# Antibody substitutions at the interface with *Catonella* Prp

The target is the ribosomal processing cysteine protease Prp from *Catonella*.

Target sequence (residues unprefixed): MIKVVVSVDKNGDYKSIEFSGHALFADYGNDIVCAAVSILALNTLNSIEALCGDEFNAIDNAAKGYLKAEFKGKLSEKADLLMKSLMLGLDGISHEYGKKFITILRQEV

Starting Fv (heavy chain H:, light chain L:, each numbered sequentially): VH: EVQLVESGGGLVQPGRSLRLSCTTSGFTFSDYDISWFRQAPGKGLEWVGFIVIKKKGSTAEYAAFVKGRFTISRDDSRSIAYLQMTSLKPEDTAVYYCSRDLSLDPNFDYWGQGTLVTVSS VL: DILMTQTPLSLSVTPGQPASISCKSSQSLVDSDGNTHLYWYLQKPGQSPQLLIYEVSKRASGVPERFSGSGSGTDFTLKIRRVEAEDVGVYYCMQDLLLPYTFGQGTKVEIK

Structure prediction before any mutation:
Amino acid sequence: MIKVVVSVDKNGDYKSIEFSGHALFADYGNDIVCAAVSILALNTLNSIEALCGDEFNAIDNAAKGYLKAEFKGKLSEKADLLMKSLMLGLDGISHEYGKKFITILRQEV
Amino acid sequence: EVQLVESGGGLVQPGRSLRLSCTTSGFTFSDYDISWFRQAPGKGLEWVGFIVIKKKGSTAEYAAFVKGRFTISRDDSRSIAYLQMTSLKPEDTAVYYCSRDLSLDPNFDYWGQGTLVTVSS
Amino acid sequence: DILMTQTPLSLSVTPGQPASISCKSSQSLVDSDGNTHLYWYLQKPGQSPQLLIYEVSKRASGVPERFSGSGSGTDFTLKIRRVEAEDVGVYYCMQDLLLPYTFGQGTKVEIK
């Protein structure tokens, strides 16, 4: 099971996103759900850094299938759109495969 | 009528193996995941593991206290799920239940009557 | 793991009187779609568990109207409006949001 925890403030602004799953980001073999989540997560965070210039702290451990990004303030419009696109993709995977494969939690902070 | 019947329980010595069966009827077995639960005498309920439908690859997940020792499998042609237990310990002593598991609510709506496994010298 | 804490652990009720059981989870049981993964089960003496309530407040098929569930987030309640002799047994709350699925310790309801 892949676990995704997204934190938003009362205004709906993204504060952090955390991914965990033992095959995530590393050895996903034939696990198409792990592959899809890994590509979406990494491409989105890389694009926020390279294309939008927004800053975030990243904590990763690919051997344990873990990644967390903590945003350092309100995201730019472009970075916010990329996060919304990421959540749309993750919601789609979750609805197609079910909570036994991927569970998304939303927290207000 | 929806029915699940566990069988295969009994008295075994520590370190031995036992296979439980969950025989089902009254519903389309191939549409349901199957979960196993247990209840030690006089204690509460614990989730043991599940197996997903064949359409989703028949993958299984386990509670930490049984991982590596228990294996869940399914035979859709016979509408039976199995719990293969190895390296049994006295703390595995419990009534074991199977329940059908929906991807949608309500979950675990029908349970079997249970089968007792006693692990003792 | 999500810890499920029930209170009280034991309850003696005069027939026809109400009963109330509390269940608290160590974290929110709400998923990204807004659904809350909280269930109530009754295990009558010598029987397997039977589903009473799913999604906090929805009664399972055939469950009498005297059973009601409420709550949100981390704090949930099962109420029996007028306890009957057939309601004796152990009541469990359960969550299936995250693995491992976990149960409360159980609340034993007896008639006095």
């Amino acid at each position: 099971m892949i676990k995704v925890v997204v934190s938003v403030d009362k205004n709906g602004d993204y504060k952090s996103i955390e991914f965990s799953g033992h095959a995530l980001f590393a050895d996903y073999g034939n696990d198409i759900v792990c592959a899809a989540v890994s590509i979406l997560a990494l491409n989105t965070l890389n694009s926020i850094e390279a294309l939008c210039g927004d800053e975030f702290n990243a904590i990763d451990n690919a051997a344990k299938g873990y990644l967390k990004a903590e945003f350092k303030g309100k995201l730019s419009e472009k970075a916010d759109l990329l996060m919304k696109s990421l959540m749309l993709g993750l919601d789609g995977i979750s609805h197609e495969y079910g909570k036994k494969f991927i569970t998304i939690l939303r927290q207000e902070v | 009528e929806v029915q699940l019947v566990e069988s295969g329980g009994g008295l075994v010595q520590p370190g031995r193996s036992l296979r439980l069966s969950c025989t089902t009827s009254g519903f389309t077995f191939s549409d349901y995941d199957i979960s196993w639960f247990r209840q030690a005498p006089g204690k509460g309920l614990e989730w043991v593991g599940f197996i997903v439908i064949k359409k989703k690859g028949s993958t299984a997940e386990y509670a930490a206290f049984v991982k590596g020792r228990f294996t869940i499998s399914r035979d859709d042609s016979r509408s039976i799920a199995y719990l293969q237990m190895t390296s049994l310990k006295p703390e595995d002593t419990a009534v074991y239940y199977c329940s059908r598991d929906l991807s949608l609510d309500p979950n675990f709506d029908y349970w079997g009557q249970g089968t007792l496994v006693t692990v003792s010298s | 793991d999500i810890l499920m804490t029930q209170t009280p652990l034991s309850l003696s009720v005069t027939p026809g009187q109400p009963a109330s059981i509390s269940c608290k989870s160590s974290q929110s049981l709400v998923d990204s779609d807004g659904n809350t993964h909280l269930y109530w089960y009754l295990q009558k003496p010598g029987q397997s568990p039977q589903l009473l309530i799913y999604e906090v407040s929805k009664r399972a098929s055939g469950v009498p109207e005297r059973f009601s569930g409420s709550g949100s987030g981390t704090d949930f309640t099962l109420k029996i409006r007028r306890v009957e002799a057939e309601d004796v047994g152990v009541y469990y709350c359960m969550q299936d949001l995250l693995l491992p699925y976990t149960f409360g310790q159980g609340t034993k309801v007896e008639i006095k």

All structures and substitution effects described here are inferred from computational predictions rather than measured.

## CDR-L1 and the target's helix and strand edge

In step 1, L:Asp33→Tyr underperforms the starting design in silico. The CDR-L1 aspartate lies against His95, in a target helix, and hydrogen-bonds to it. The variant cannot be placed reliably, perhaps because a bulky ring is a poor replacement for a compact hydrogen-bond acceptor. L:Asp33 stays.

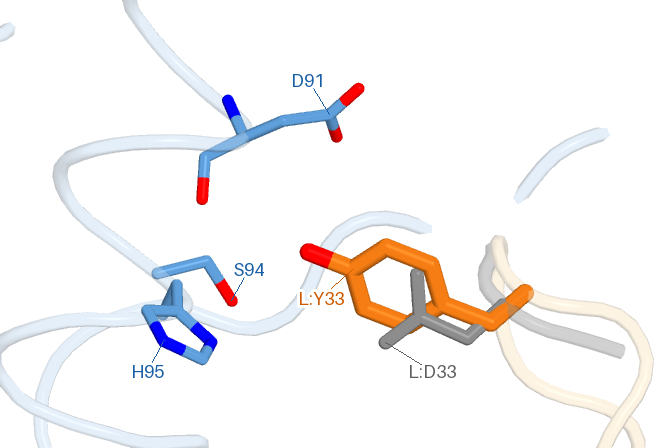
L:Asp33→Tyr near target Asp91, Ser94 and His95, with the old side chain gray, the new one orange and target residues blue. In every panel, a dashed line is a polar contact in that particular model; the discussion ignores those that don't recur across predictions.

Step 2, H:Lys54→Pro/L:Ser32→His, brings a predicted gain and becomes the parent sequence. Neither residue at H:54, in CDR-H2, makes lasting contact with the target. L:His32 keeps the serine's packing and main-chain hydrogen bond with Ile104 but loses its contacts with Arg106, while L:Asp33 comes close to the like-charged Asp91. These contacts do not explain the gain, and neither substitution can be credited alone.

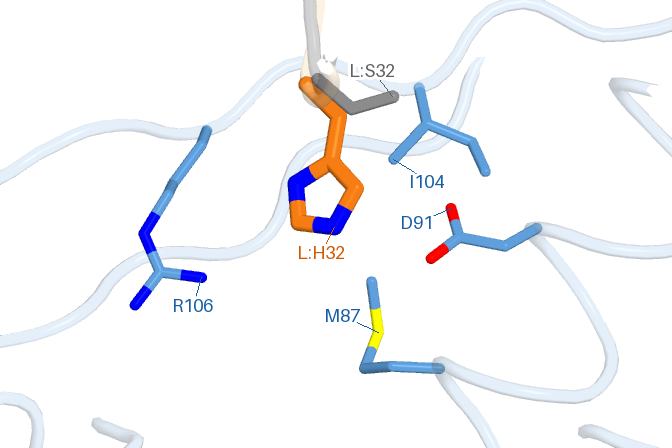
L:Ser32→His with target Met87, Asp91, Ile104 and Arg106.

H:Asp101→Tyr/L:His32→Trp, in step 3, is predicted to be harmful and is discarded. The tryptophan preserves the Ile104 contacts and also reaches Val6, Met87 and Arg106. In CDR-H3, however, a salt bridge to Lys100 gives way to simple packing. The lost charge pair may outweigh the added surface, although this step cannot separate the effects.

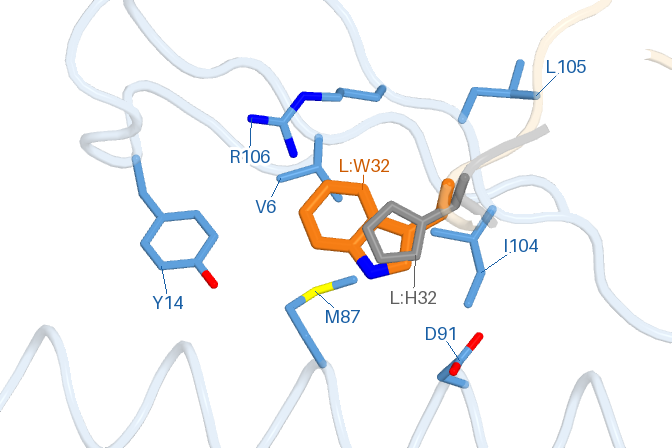
L:His32→Trp among target Val6, Tyr14, Met87, Asp91, Ile104, Leu105 and Arg106.

## The heavy chain around target Lys100 and Phe101

Step 4 introduces H:Asp33→Gln/H:Thr59→Trp, a large predicted loss that is not kept. H:Asp33, in CDR-H1, rests against Lys100 and forms a salt bridge with it, whereas H:Thr59, in CDR-H2, only grazes Phe101. No dependable binding mode emerges. Removing the charge and adding a large indole are both plausible causes.

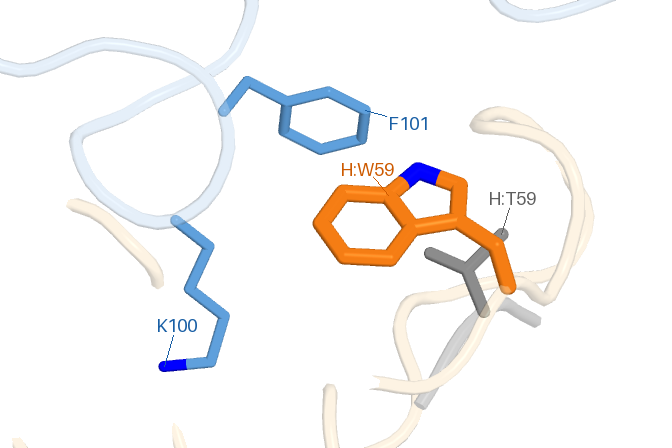
H:Thr59→Trp beside target Lys100 and Phe101.

In step 5, H:Phe50→Met is predicted to be severely damaging. The CDR-H2 phenylalanine lies against Lys100, and with methionine the complex has no well-defined geometry. A flat, rigid ring probably supports the lysine's aliphatic stem better than a flexible chain does. H:Phe50 is retained.

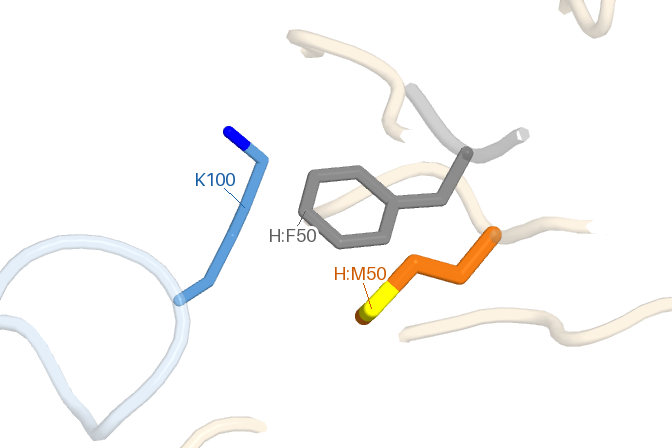
H:Phe50→Met next to target Lys100.

The step 6 variant, H:Val52→Thr/H:Asp101→Thr, underperforms the parent sequence in silico and is dropped. H:Thr52, in CDR-H2, still meets Phe101, but brings a hydroxyl to a nonpolar contact. H:Thr101 offers Lys100 a neutral hydrogen bond in place of a salt bridge. Both contacts survive, each in what is probably a less favorable form.

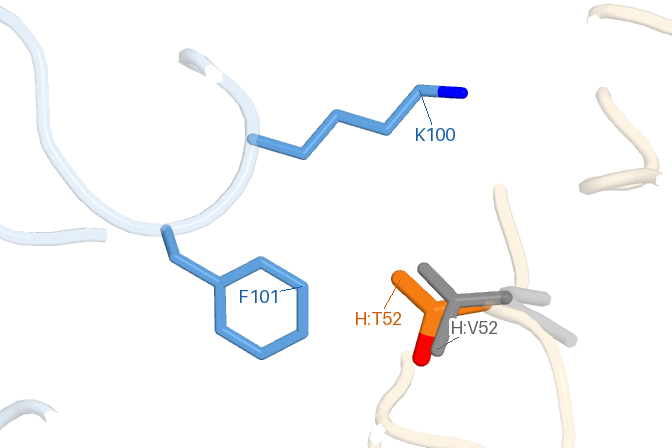
H:Val52→Thr with target Lys100 and Phe101.

Step 7, H:Val52→Asp/H:Lys56→Tyr, produces a steep predicted loss, so the parent sequence stands. There, both CDR-H2 residues touch Phe101, and H:Lys56 also lies along Tyr97 and hydrogen-bonds to its backbone. The variant's placement is uncertain. A carboxylate may be unwelcome beside the phenyl ring, and tyrosine may be unable to reproduce the lysine's backbone bond.

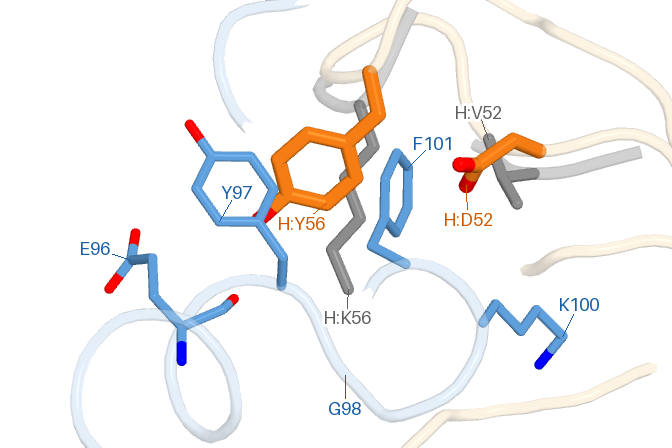
H:Val52→Asp/H:Lys56→Tyr, superimposed on the parent pose, with target Glu96, Tyr97, Gly98, Lys100 and Phe101.

## CDR-L3 and the flanking loops

H:Val52→Arg/L:Leu97→Ile, in step 8, is predicted to be very harmful and is rejected. In the parent sequence, H:Val52 contacts Phe101, and L:Leu97 of CDR-L3 contacts Leu105 on the target strand. No reliable complex is obtained. Arginine puts a long cation near Lys100, and isoleucine moves a branch closer to the backbone; either could disturb the fit.

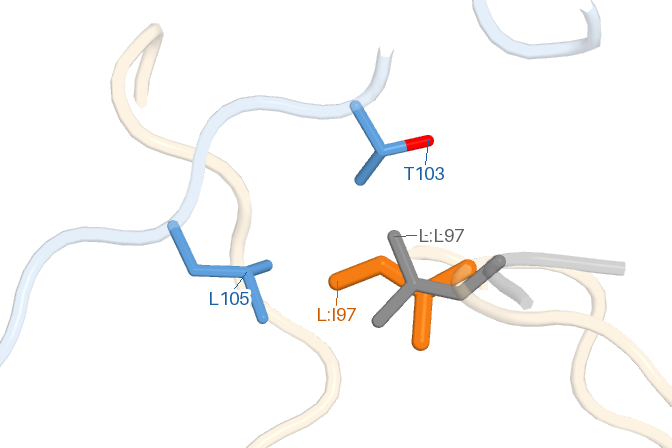
L:Leu97→Ile facing target Thr103 and Leu105.

In step 9, H:Leu104→Phe/L:Asp31→Leu is predicted to be harmless but no better, and is not adopted. In CDR-H3, the leucine only skims target His95 through Gly98, whereas phenylalanine settles against His95. L:31, in CDR-L1, remains at the fringe of the strand. L:Asp96 trades packing against Lys99 for a backbone hydrogen bond, and L:Tyr101 also bonds to Lys99. L:Asp33 loses both its His95 hydrogen bond and its proximity to Asp91. These shifts may roughly cancel.

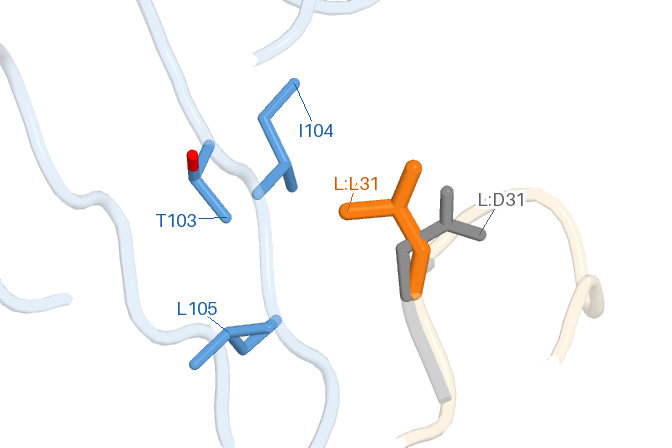
L:Asp31→Leu alongside target Thr103, Ile104 and Leu105.

Step 10 makes H:Lys56→Val alone, which underperforms by a wide margin in silico and leaves the binding mode unresolved. Valine has no side-chain donor for the Tyr97 backbone and probably lacks the reach to cover Tyr97 and Phe101. Together with step 7, this suggests a preference for a long, flexible donor, and H:Lys56 remains.

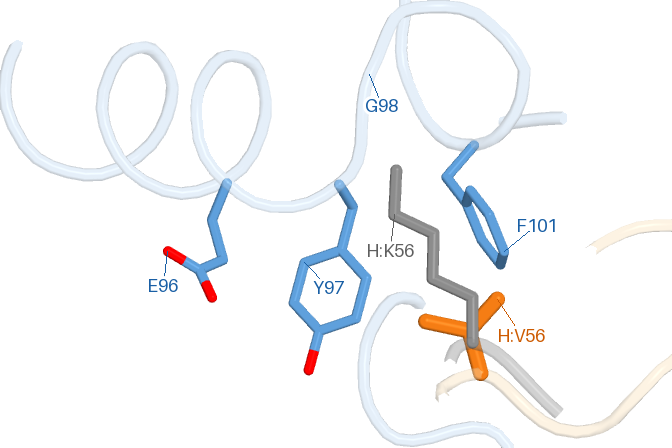
H:Lys56→Val, superimposed on the parent pose, with target Glu96, Tyr97, Gly98 and Phe101.

L:Leu98→Trp, in step 11, is predicted to be highly damaging and is set aside. The CDR-L3 leucine sits against Thr103, and the variant yields no trustworthy placement. The indole may be too large to fit against the target's strands.

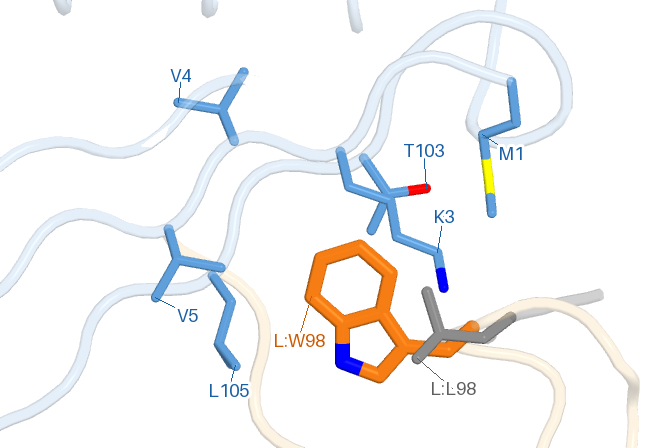
L:Leu98→Trp near target Met1, Lys3, Val4, Val5, Thr103 and Leu105.

Step 12, H:Ser58→Gly/L:Leu99→Gln, is predicted to be advantageous and becomes the parent sequence. H:58, in CDR-H2, has no persistent target contact before or after. In CDR-L3, glutamine keeps the leucine's contact with Met1 and adds a hydrogen bond to the Lys100 backbone. That bond is a plausible source of the gain, although glycine could also help by changing the loop's conformation.

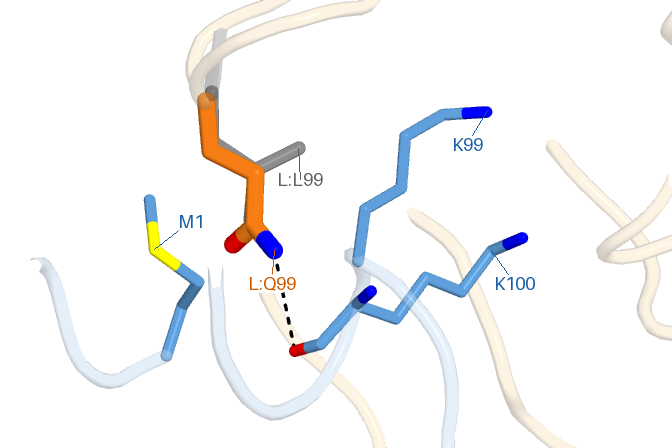
L:Leu99→Gln with target Met1, Lys99 and Lys100.

## CDR-H3 and the target loop

In step 13, H:Ser103→His strongly outperforms the parent sequence in silico and replaces it. The serine makes no sustained contact, whereas histidine hydrogen-bonds to the Tyr97 backbone and nestles against Tyr97 and Phe101. H:Lys56 gives up its own bond to that backbone and forms a salt bridge with Glu96. H:Val52 now also touches Lys100, and H:Pro106 packs against Lys99 while L:Asp96 ceases to. The imidazole probably suits this site because it combines an aromatic face with a hydrogen-bond donor.

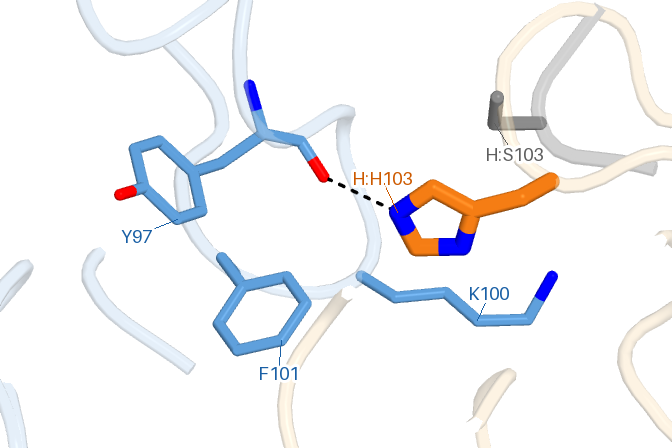
H:Ser103→His with target Tyr97, Lys100 and Phe101.

Step 14 makes H:Asp101→Tyr on its own, giving a large predicted loss, and the aspartate is kept. As in step 3, tyrosine contacts Lys100 but cannot form the salt bridge. With the threonine variant of step 6, this suggests that the position needs a negative charge, for which neither packing nor a neutral hydrogen bond compensates.

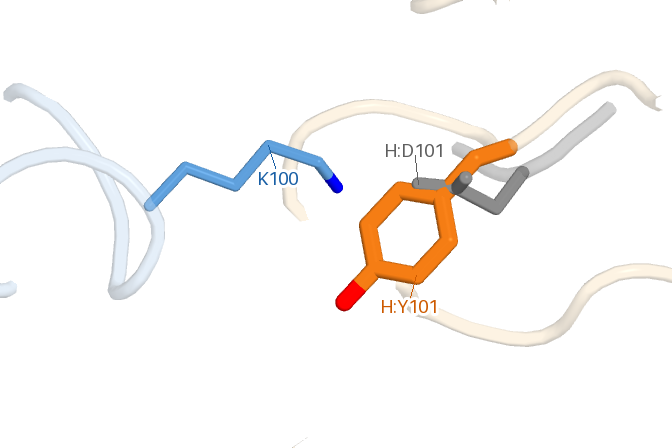
H:Asp101→Tyr beside target Lys100.

## The complete interface

The best design is that of step 13, carrying H:Lys54→Pro/H:Ser58→Gly/H:Ser103→His/L:Ser32→His/L:Leu99→Gln. It far outperforms the starting design in silico, and its interface is predicted with confidence.

Final sequence: VH: EVQLVESGGGLVQPGRSLRLSCTTSGFTFSDYDISWFRQAPGKGLEWVGFIVIPKKGGTAEYAAFVKGRFTISRDDSRSIAYLQMTSLKPEDTAVYYCSRDLHLDPNFDYWGQGTLVTVSS VL: DILMTQTPLSLSVTPGQPASISCKSSQSLVDHDGNTHLYWYLQKPGQSPQLLIYEVSKRASGVPERFSGSGSGTDFTLKIRRVEAEDVGVYYCMQDLLQPYTFGQGTKVEIK

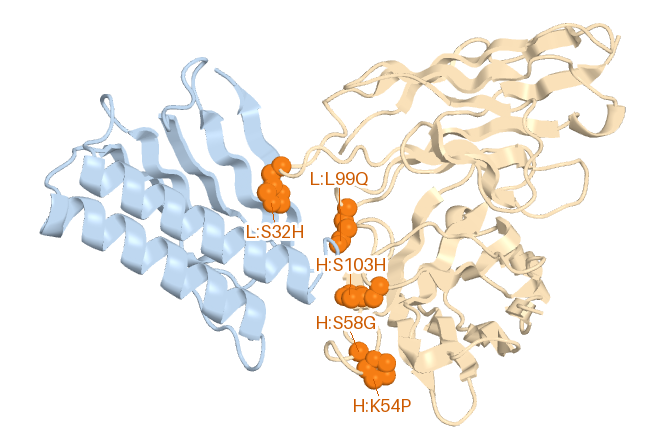
The whole final complex, with the target pale blue, the binder pale orange and side chains that differ from the start as orange spheres.

The predictions favor a binder organized around the target loop from Lys99 to Phe101. Lys100 is best met by carboxylates at H:33 and H:101, an aromatic ring at H:50 and, apparently, an amide at L:99 for its backbone. Lys99 pairs with L:Asp96 and is flanked by L:His37 and H:Pro106. Around Tyr97 and Phe101, the predictions favor a small nonpolar residue at H:52, histidine at H:103 and a long lysine at H:56 that can reach Glu96.

On the light-chain side, the favored design keeps leucines at L:97 and L:98 against the target's strands. L:His32 bonds to Asp91 and the Ile104 backbone, and L:Asp33 bonds to His95.

The predictions argue against neutralizing the acids around Lys100, replacing the H:50 ring with methionine, shortening H:56, or placing large aromatics at L:33 or L:98. Polar or charged residues at H:52 also look unfavorable, although they appear only in paired substitutions.